# Substitutions in a minibinder against a bifunctional NMN adenylyltransferase/ADP-ribose pyrophosphatase

The target was the bifunctional nicotinamide mononucleotide adenylyltransferase/ADP-ribose pyrophosphatase from Eubacteriales, or possibly one domain of it.

Target sequence: MNANNEENTNWCQSVGGVVLKGNEVLLVRHTYGAGKGRLIIPGGYVKMQETPQAALRREVLEETTIVAEPAGLVGVRFNLKDWYAVFLMEYVSGTPNSDNRENSEALFMDINEAVKAADVPDLTRVILQGVIDNGGNALMNLPFISREKNGEYSYYGI

Starting binder: SMTLEEAIRELVFAGREFERGPTEESRRKLAEAIVRVREIANRQNSPQAQEALLLARYYEQVLAQN

Every structure described here, and every gain, loss or neutral effect, was a computational estimate rather than a measurement.

## p.Glu19Gln

The substitution p.Glu19Gln left predicted binding about the same. In helix 1 of the binder, Glu19 had formed a salt bridge with target Lys47, whereas neutral glutamine found no steady partner. The bridge apparently contributed little, as is common when charges pair near solvent. The starting design remained the parent.

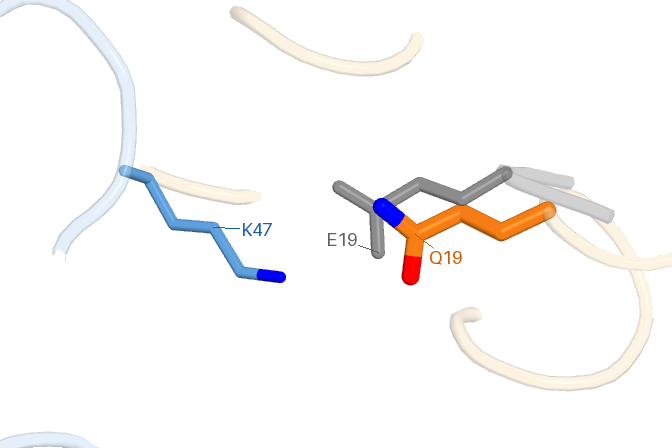
The p.Glu19Gln substitution beside target Lys47, with the old side chain in gray, the new one in orange and target residues in blue. In every panel, a dashed line is a polar contact in that particular model; the discussion ignores those that don't recur across predictions.

## p.Glu51Trp

With p.Glu51Trp, the design came out behind in the prediction. Glu51, in binder helix 3, had rested against target Arg57, Leu61 and Val67, close to the like charge of Glu69. Tryptophan removed that charge, but the complex could no longer be modelled reliably. Its large indole ring may have been too bulky for the space, and it was not kept.

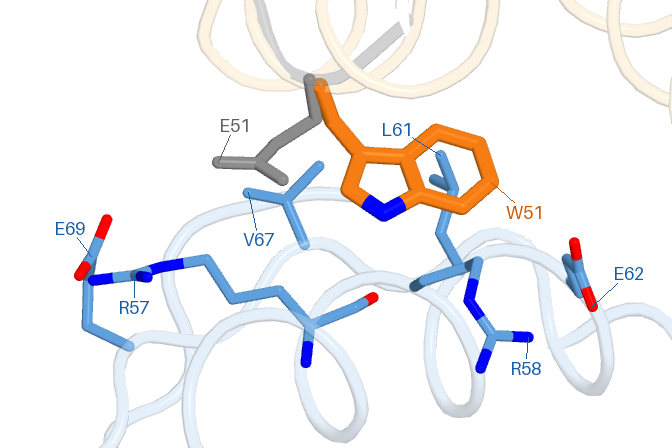
The p.Glu51Trp variant laid onto the parent's pose, near target Arg57, Leu61, Val67 and Glu69.

## p.Arg9Glu and p.Pro47Lys

Together, p.Arg9Glu and p.Pro47Lys were predicted to weaken binding. Binder Arg9, in helix 1, had only grazed the target loop from Asn97 to Asp99, while Pro47, in helix 3, had lain against target Val92. The variant had no dependable pose and was dropped. Glutamate might have repelled Asp99, or lysine might have suited the nonpolar valine poorly; the effects could not be separated.

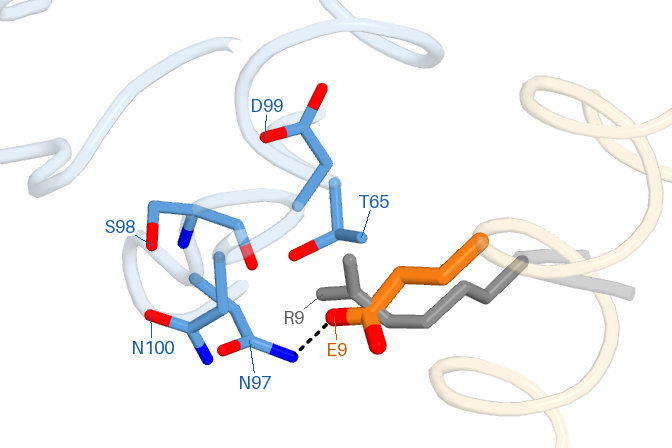
The p.Arg9Glu substitution beside target Asn97, Ser98 and Asp99.

## p.Phe13Pro

The p.Phe13Pro design fell behind the parent in the prediction. Binder Phe13 had packed against target Arg101, and with proline the binder's placement became uncertain. Proline lacks both a broad aromatic face and the backbone amide hydrogen that a helix needs, so it could have cost the contact and distorted helix 1 as well.

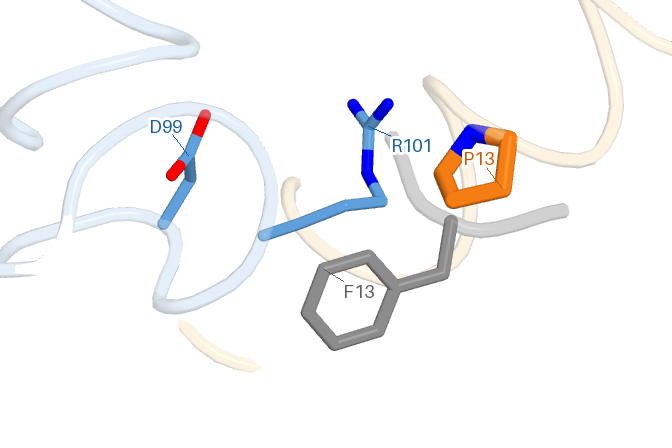
The p.Phe13Pro substitution near target Asp99 and Arg101.

## p.Arg16Pro

Weaker binding was predicted for p.Arg16Pro. From binder helix 1, Arg16 had made salt bridges to Asp99 and Glu102 in an acidic target loop. No convincing bound arrangement emerged with proline, and the parent stood. Loss of the positive charge and disruption of the helix were both plausible causes.

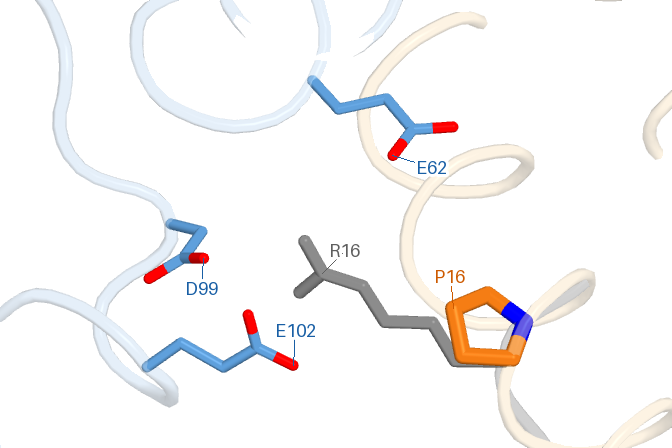
The p.Arg16Pro variant overlaid on the parent's pose, with target Glu62, Asp99 and Glu102.

## p.Glu51Lys and p.Tyr58Asn

The design combining p.Glu51Lys and p.Tyr58Asn came out behind in the prediction and was set aside. Binder Tyr58, in helix 3, had hydrogen-bonded to target Lys47 and packed on Lys47 and Arg58. Asparagine offered much less surface for those long side chains. Lysine at binder position 51 might have attracted target Glu69, but it also brought positive charge near Arg57. With two substitutions and no trustworthy pose, neither could be singled out.

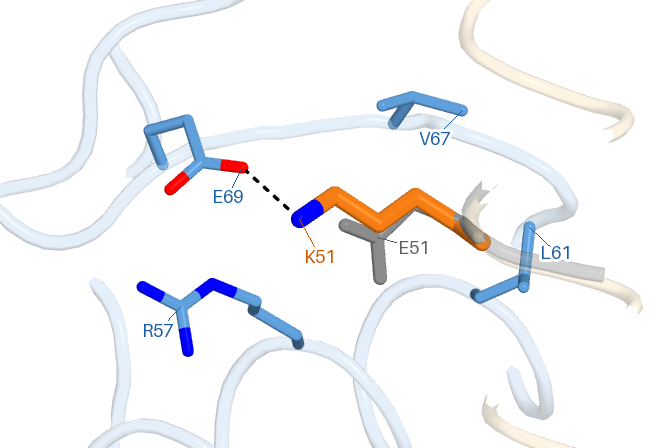
The p.Glu51Lys substitution among target Arg57, Leu61, Val67 and Glu69.

## p.Glu5Val and p.Pro47Asn

The pair p.Glu5Val and p.Pro47Asn weakened predicted binding and was not retained. Binder Glu5, early in helix 1, had hydrogen-bonded to target Asn97, which a valine side chain cannot do. Asparagine, meanwhile, put a polar amide where the binder's proline ring had met target Val92. Either mismatch could have accounted for the poorly defined complex.

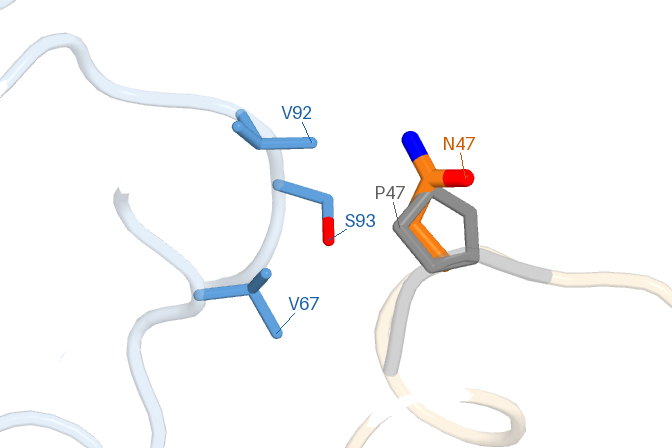
The p.Pro47Asn substitution near target Val67, Val92 and Ser93.

## p.Arg16Gln

The substitution p.Arg16Gln put the design behind in the prediction. Glutamine sits comfortably in helices but cannot reproduce arginine's salt bridges to target Asp99 and Glu102, and the binding mode became unclear. Taken with the proline result, this suggested that the long, positively charged side chain itself mattered. The binder kept Arg16.

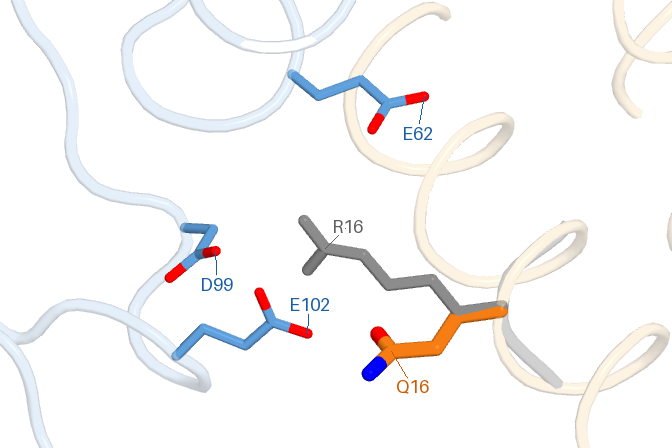
The p.Arg16Gln variant superimposed on the parent's pose, facing target Glu62, Asp99 and Glu102.

## p.Arg9Lys and p.Gln48Glu

Introducing p.Arg9Lys with p.Gln48Glu was predicted to weaken binding. Binder Gln48, in helix 3, had packed on target Val67 and hydrogen-bonded to the backbone of Thr65. Glutamate lacks the amide's donor group and added an acid one helical turn from binder Glu51, which may have been unfavorable in this parent. Lysine preserved the charge at binder position 9. No reliable pose showed what either residue did, and the pair was discarded.

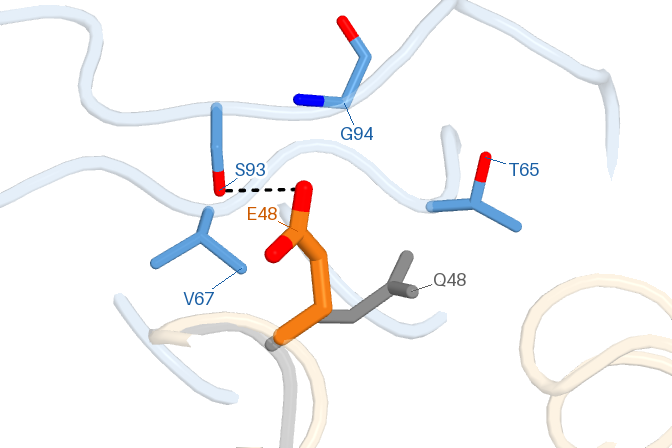
The p.Gln48Glu substitution near target Thr65, Val67, Ser93 and Gly94.

## p.Glu5Asn

On its own, p.Glu5Asn came out behind in the prediction. Asparagine could in principle have replaced the binder's hydrogen bond to target Asn97, yet the complex was not modelled with confidence. Polarity alone was apparently insufficient. The reach, charge or greater helix preference of glutamate may have mattered, and Glu5 stayed.

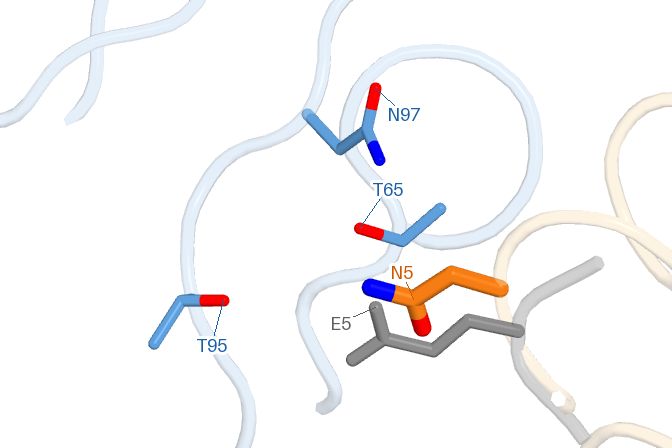
The p.Glu5Asn substitution beside target Thr65, Thr95 and Asn97.

## p.Glu5Phe and p.Ile8Tyr

Predicted binding weakened with p.Glu5Phe and p.Ile8Tyr. Binder Ile8 had made a nonpolar contact with Leu61 on a target helix, and Glu5 had supplied the hydrogen bond to target Asn97. Aromatic rings on successive turns of helix 1 may have crowded this surface, although the uncertain pose left that unconfirmed. Neither substitution was carried forward.

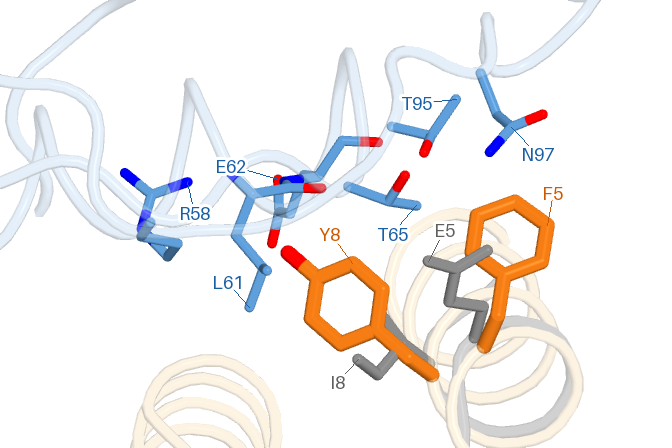
The p.Glu5Phe and p.Ile8Tyr variant laid onto the parent's pose, near target Leu61, Thr65 and Asn97.

## p.Arg9Phe

The p.Arg9Phe design came out ahead in the prediction and became the parent. Where arginine had merely brushed the target loop, phenylalanine packed against Thr65, Asn97, Ser98 and Asp99. Binder Glu5 also gained contact with target Thr65, and binder Phe13 with target Asp99, while binder Tyr58 lost its packing on target Arg58. The flat ring probably seated helix 1 more closely against the loop, since even polar residues offer surfaces to pack on.

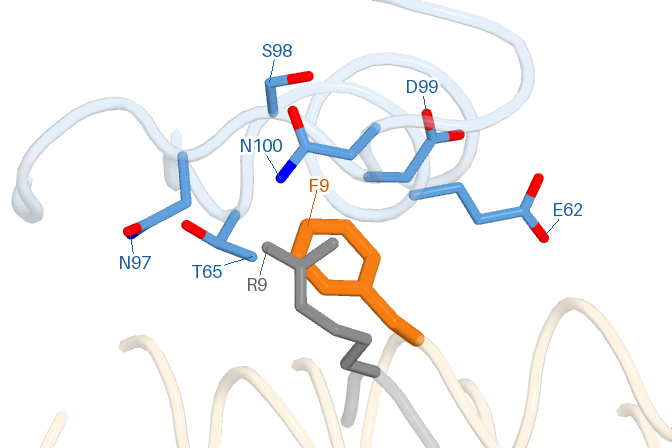
The p.Arg9Phe substitution with target Thr65, Asn97, Ser98 and Asp99.

## p.Phe9Lys

In the prediction, p.Phe9Lys finished about level with the parent. Lysine exchanged the ring's packing for a hydrogen bond to the backbone of target Ser98. At target Asp99, binder Arg16 made a salt bridge absent from this parent while binder Phe13 lost contact, and binder Tyr58 again packed on target Arg58. These changes seemed to balance, so an aromatic ring was not the only way to engage the loop. The result also hinted that lysine alone had not caused the earlier setback with p.Gln48Glu. Phe9 was retained.

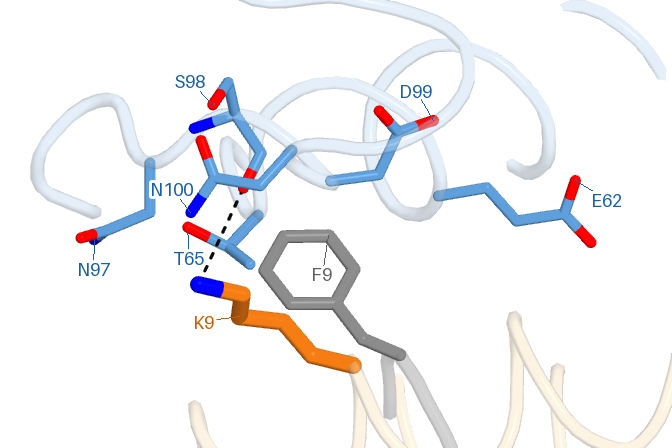
The p.Phe9Lys substitution beside target Thr65, Asn97, Ser98 and Asp99.

## p.Ile8Arg and p.Leu55Ser

Combining p.Ile8Arg with p.Leu55Ser was predicted to weaken binding greatly. Binder Ile8 and Leu55 had converged from helices 1 and 3 on target Leu61, with Leu55 also touching target Arg58 and Glu62. The variant, which yielded no credible pose, replaced them with a charged residue and a small polar one. This probably dismantled a shared hydrophobic patch, though each substitution's part was unknown. Both were rejected.

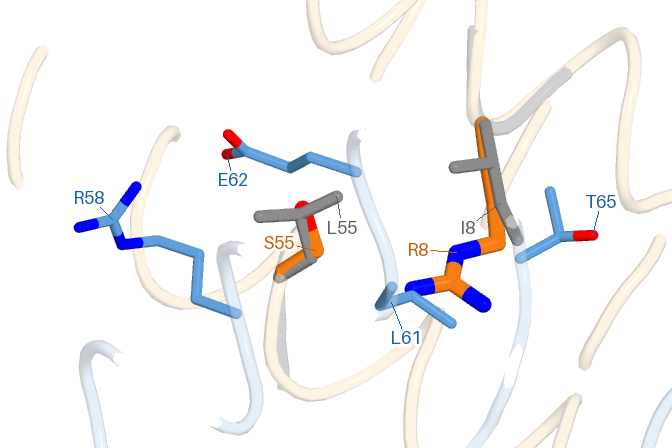
The p.Leu55Ser and p.Ile8Arg variant overlaid on the parent's pose, around target Arg58, Leu61 and Glu62.

## p.Pro47Trp

With p.Pro47Trp, the design came out far behind in the prediction. In this parent, binder Pro47 had nestled against Val67 and Val92 on the target's strands. Tryptophan left the docking unresolved despite being hydrophobic. As lysine and asparagine had also appeared in weaker designs, proline's compact shape or its constraint on the backbone near the start of helix 3 may have been important, and it was kept.

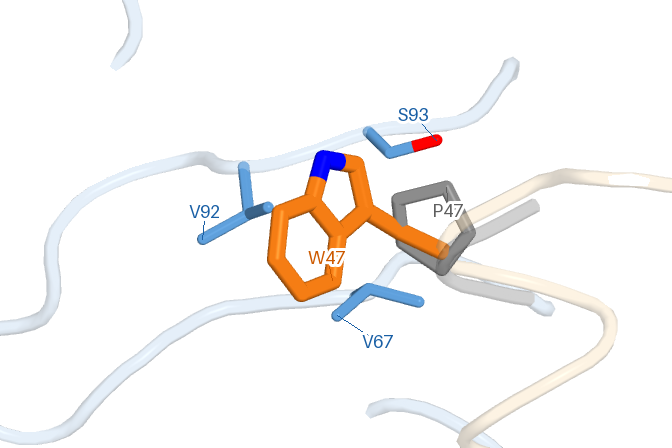
The p.Pro47Trp substitution near target Val67, Val92 and Ser93.

## p.Tyr58Phe

The substitution p.Tyr58Phe was predicted to strengthen binding greatly, and this design became the parent. Binder Tyr58 had both packed on and hydrogen-bonded to target Lys47. Phenylalanine gave up the hydrogen bond but packed on target Arg58 as well as Lys47. Without its hydroxyl, the ring may have settled better against the hydrocarbon portions of these basic side chains. The modest change in contacts did not fully explain so large a gain.

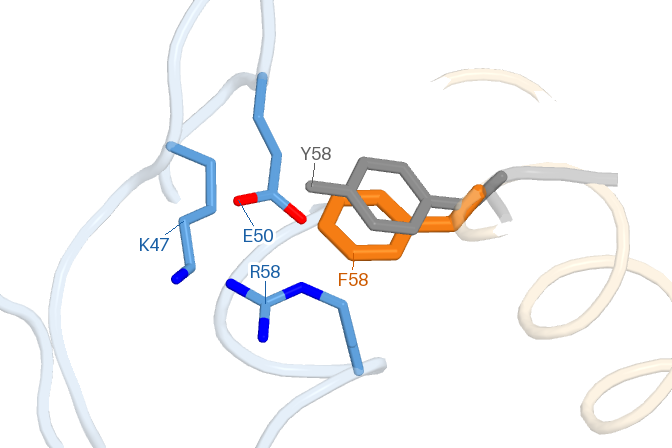
The p.Tyr58Phe substitution with target Lys47, Glu50 and Arg58.

## p.Leu54Glu

Much weaker binding was predicted for p.Leu54Glu, which was not adopted. Binder Leu54, in helix 3, had made only glancing contact with target Arg57. Glutamate might have paired with that arginine, but no well-defined complex resulted. So marginal a contact did not explain the loss; the leucine may instead have supported the binder's own fold.

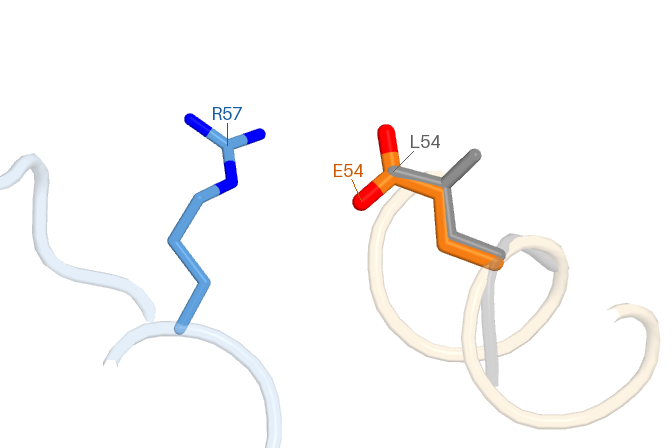
The p.Leu54Glu variant superimposed on the parent's pose, beside target Arg57.

## p.Gln48Glu and p.Glu51Ala

The design carrying p.Gln48Glu and p.Glu51Ala came out ahead in the prediction, and both substitutions were kept. In this parent, binder Gln48 had packed on target Val67 and hydrogen-bonded to Ser93. Glutamate kept the Ser93 bond, added one to the backbone of Gly94 and packed on both residues in place of Val67. Binder Ala51 retained contact with target Leu61 but gave up Glu51's packing on Arg57 and Val67 and the salt bridge it had made to Arg57 in this parent. Binder Pro47 also lost contact with target Val92.

Since Glu48 had appeared in a weaker design that still carried Glu51, removing the neighboring acid may have helped accommodate it. The designs differed elsewhere too, however, and neither substitution was tested alone.

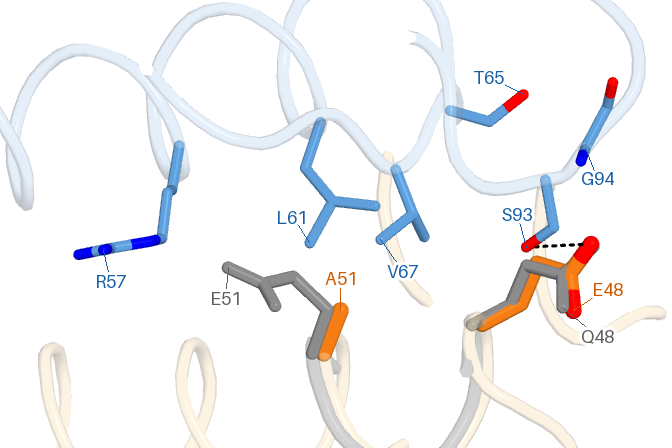
The p.Gln48Glu and p.Glu51Ala substitutions with target Arg57, Leu61, Val67, Ser93 and Gly94.

## The final design and the target's preferences

The best design carried p.Arg9Phe, p.Gln48Glu, p.Glu51Ala and p.Tyr58Phe. It came out far ahead of the starting binder in the prediction, with a confidently modelled interface.

Final binder: SMTLEEAIFELVFAGREFERGPTEESRRKLAEAIVRVREIANRQNSPEAQAALLLARFYEQVLAQN

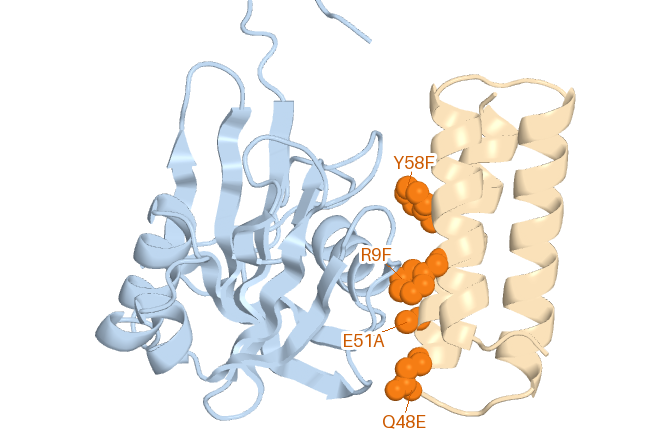
The whole final complex, with the target in pale blue, the binder in pale orange and the side chains that differ from the start as orange spheres.

The predictions favored a nonpolar center, with binder Ile8, Ala51 and Leu55 against target Leu61, and phenylalanine at binder position 58 against target Lys47 and Arg58. Binder Val12 packed on target Glu62 and Tyr59 hydrogen-bonded to it, though neither was varied.

Along helix 1, they favored Glu5 beside target Thr65, phenylalanine or lysine at position 9 against the Asn97 to Asp99 loop, and Phe13 against target Asp99, Arg101 and Glu102. Arginine was preferred at binder position 16, where it ultimately formed salt bridges with target Glu62 and Glu102, whereas the charge of binder Glu19 appeared dispensable. Near the start of helix 3, they favored Pro47 and, in combination with Ala51, Glu48 bonded to target Ser93 and Gly94.

The predictions disfavored proline within helix 1, asparagine at binder position 5, tryptophan at 47 or 51, glutamate at 54, and charged or polar replacements made together at 8 and 55.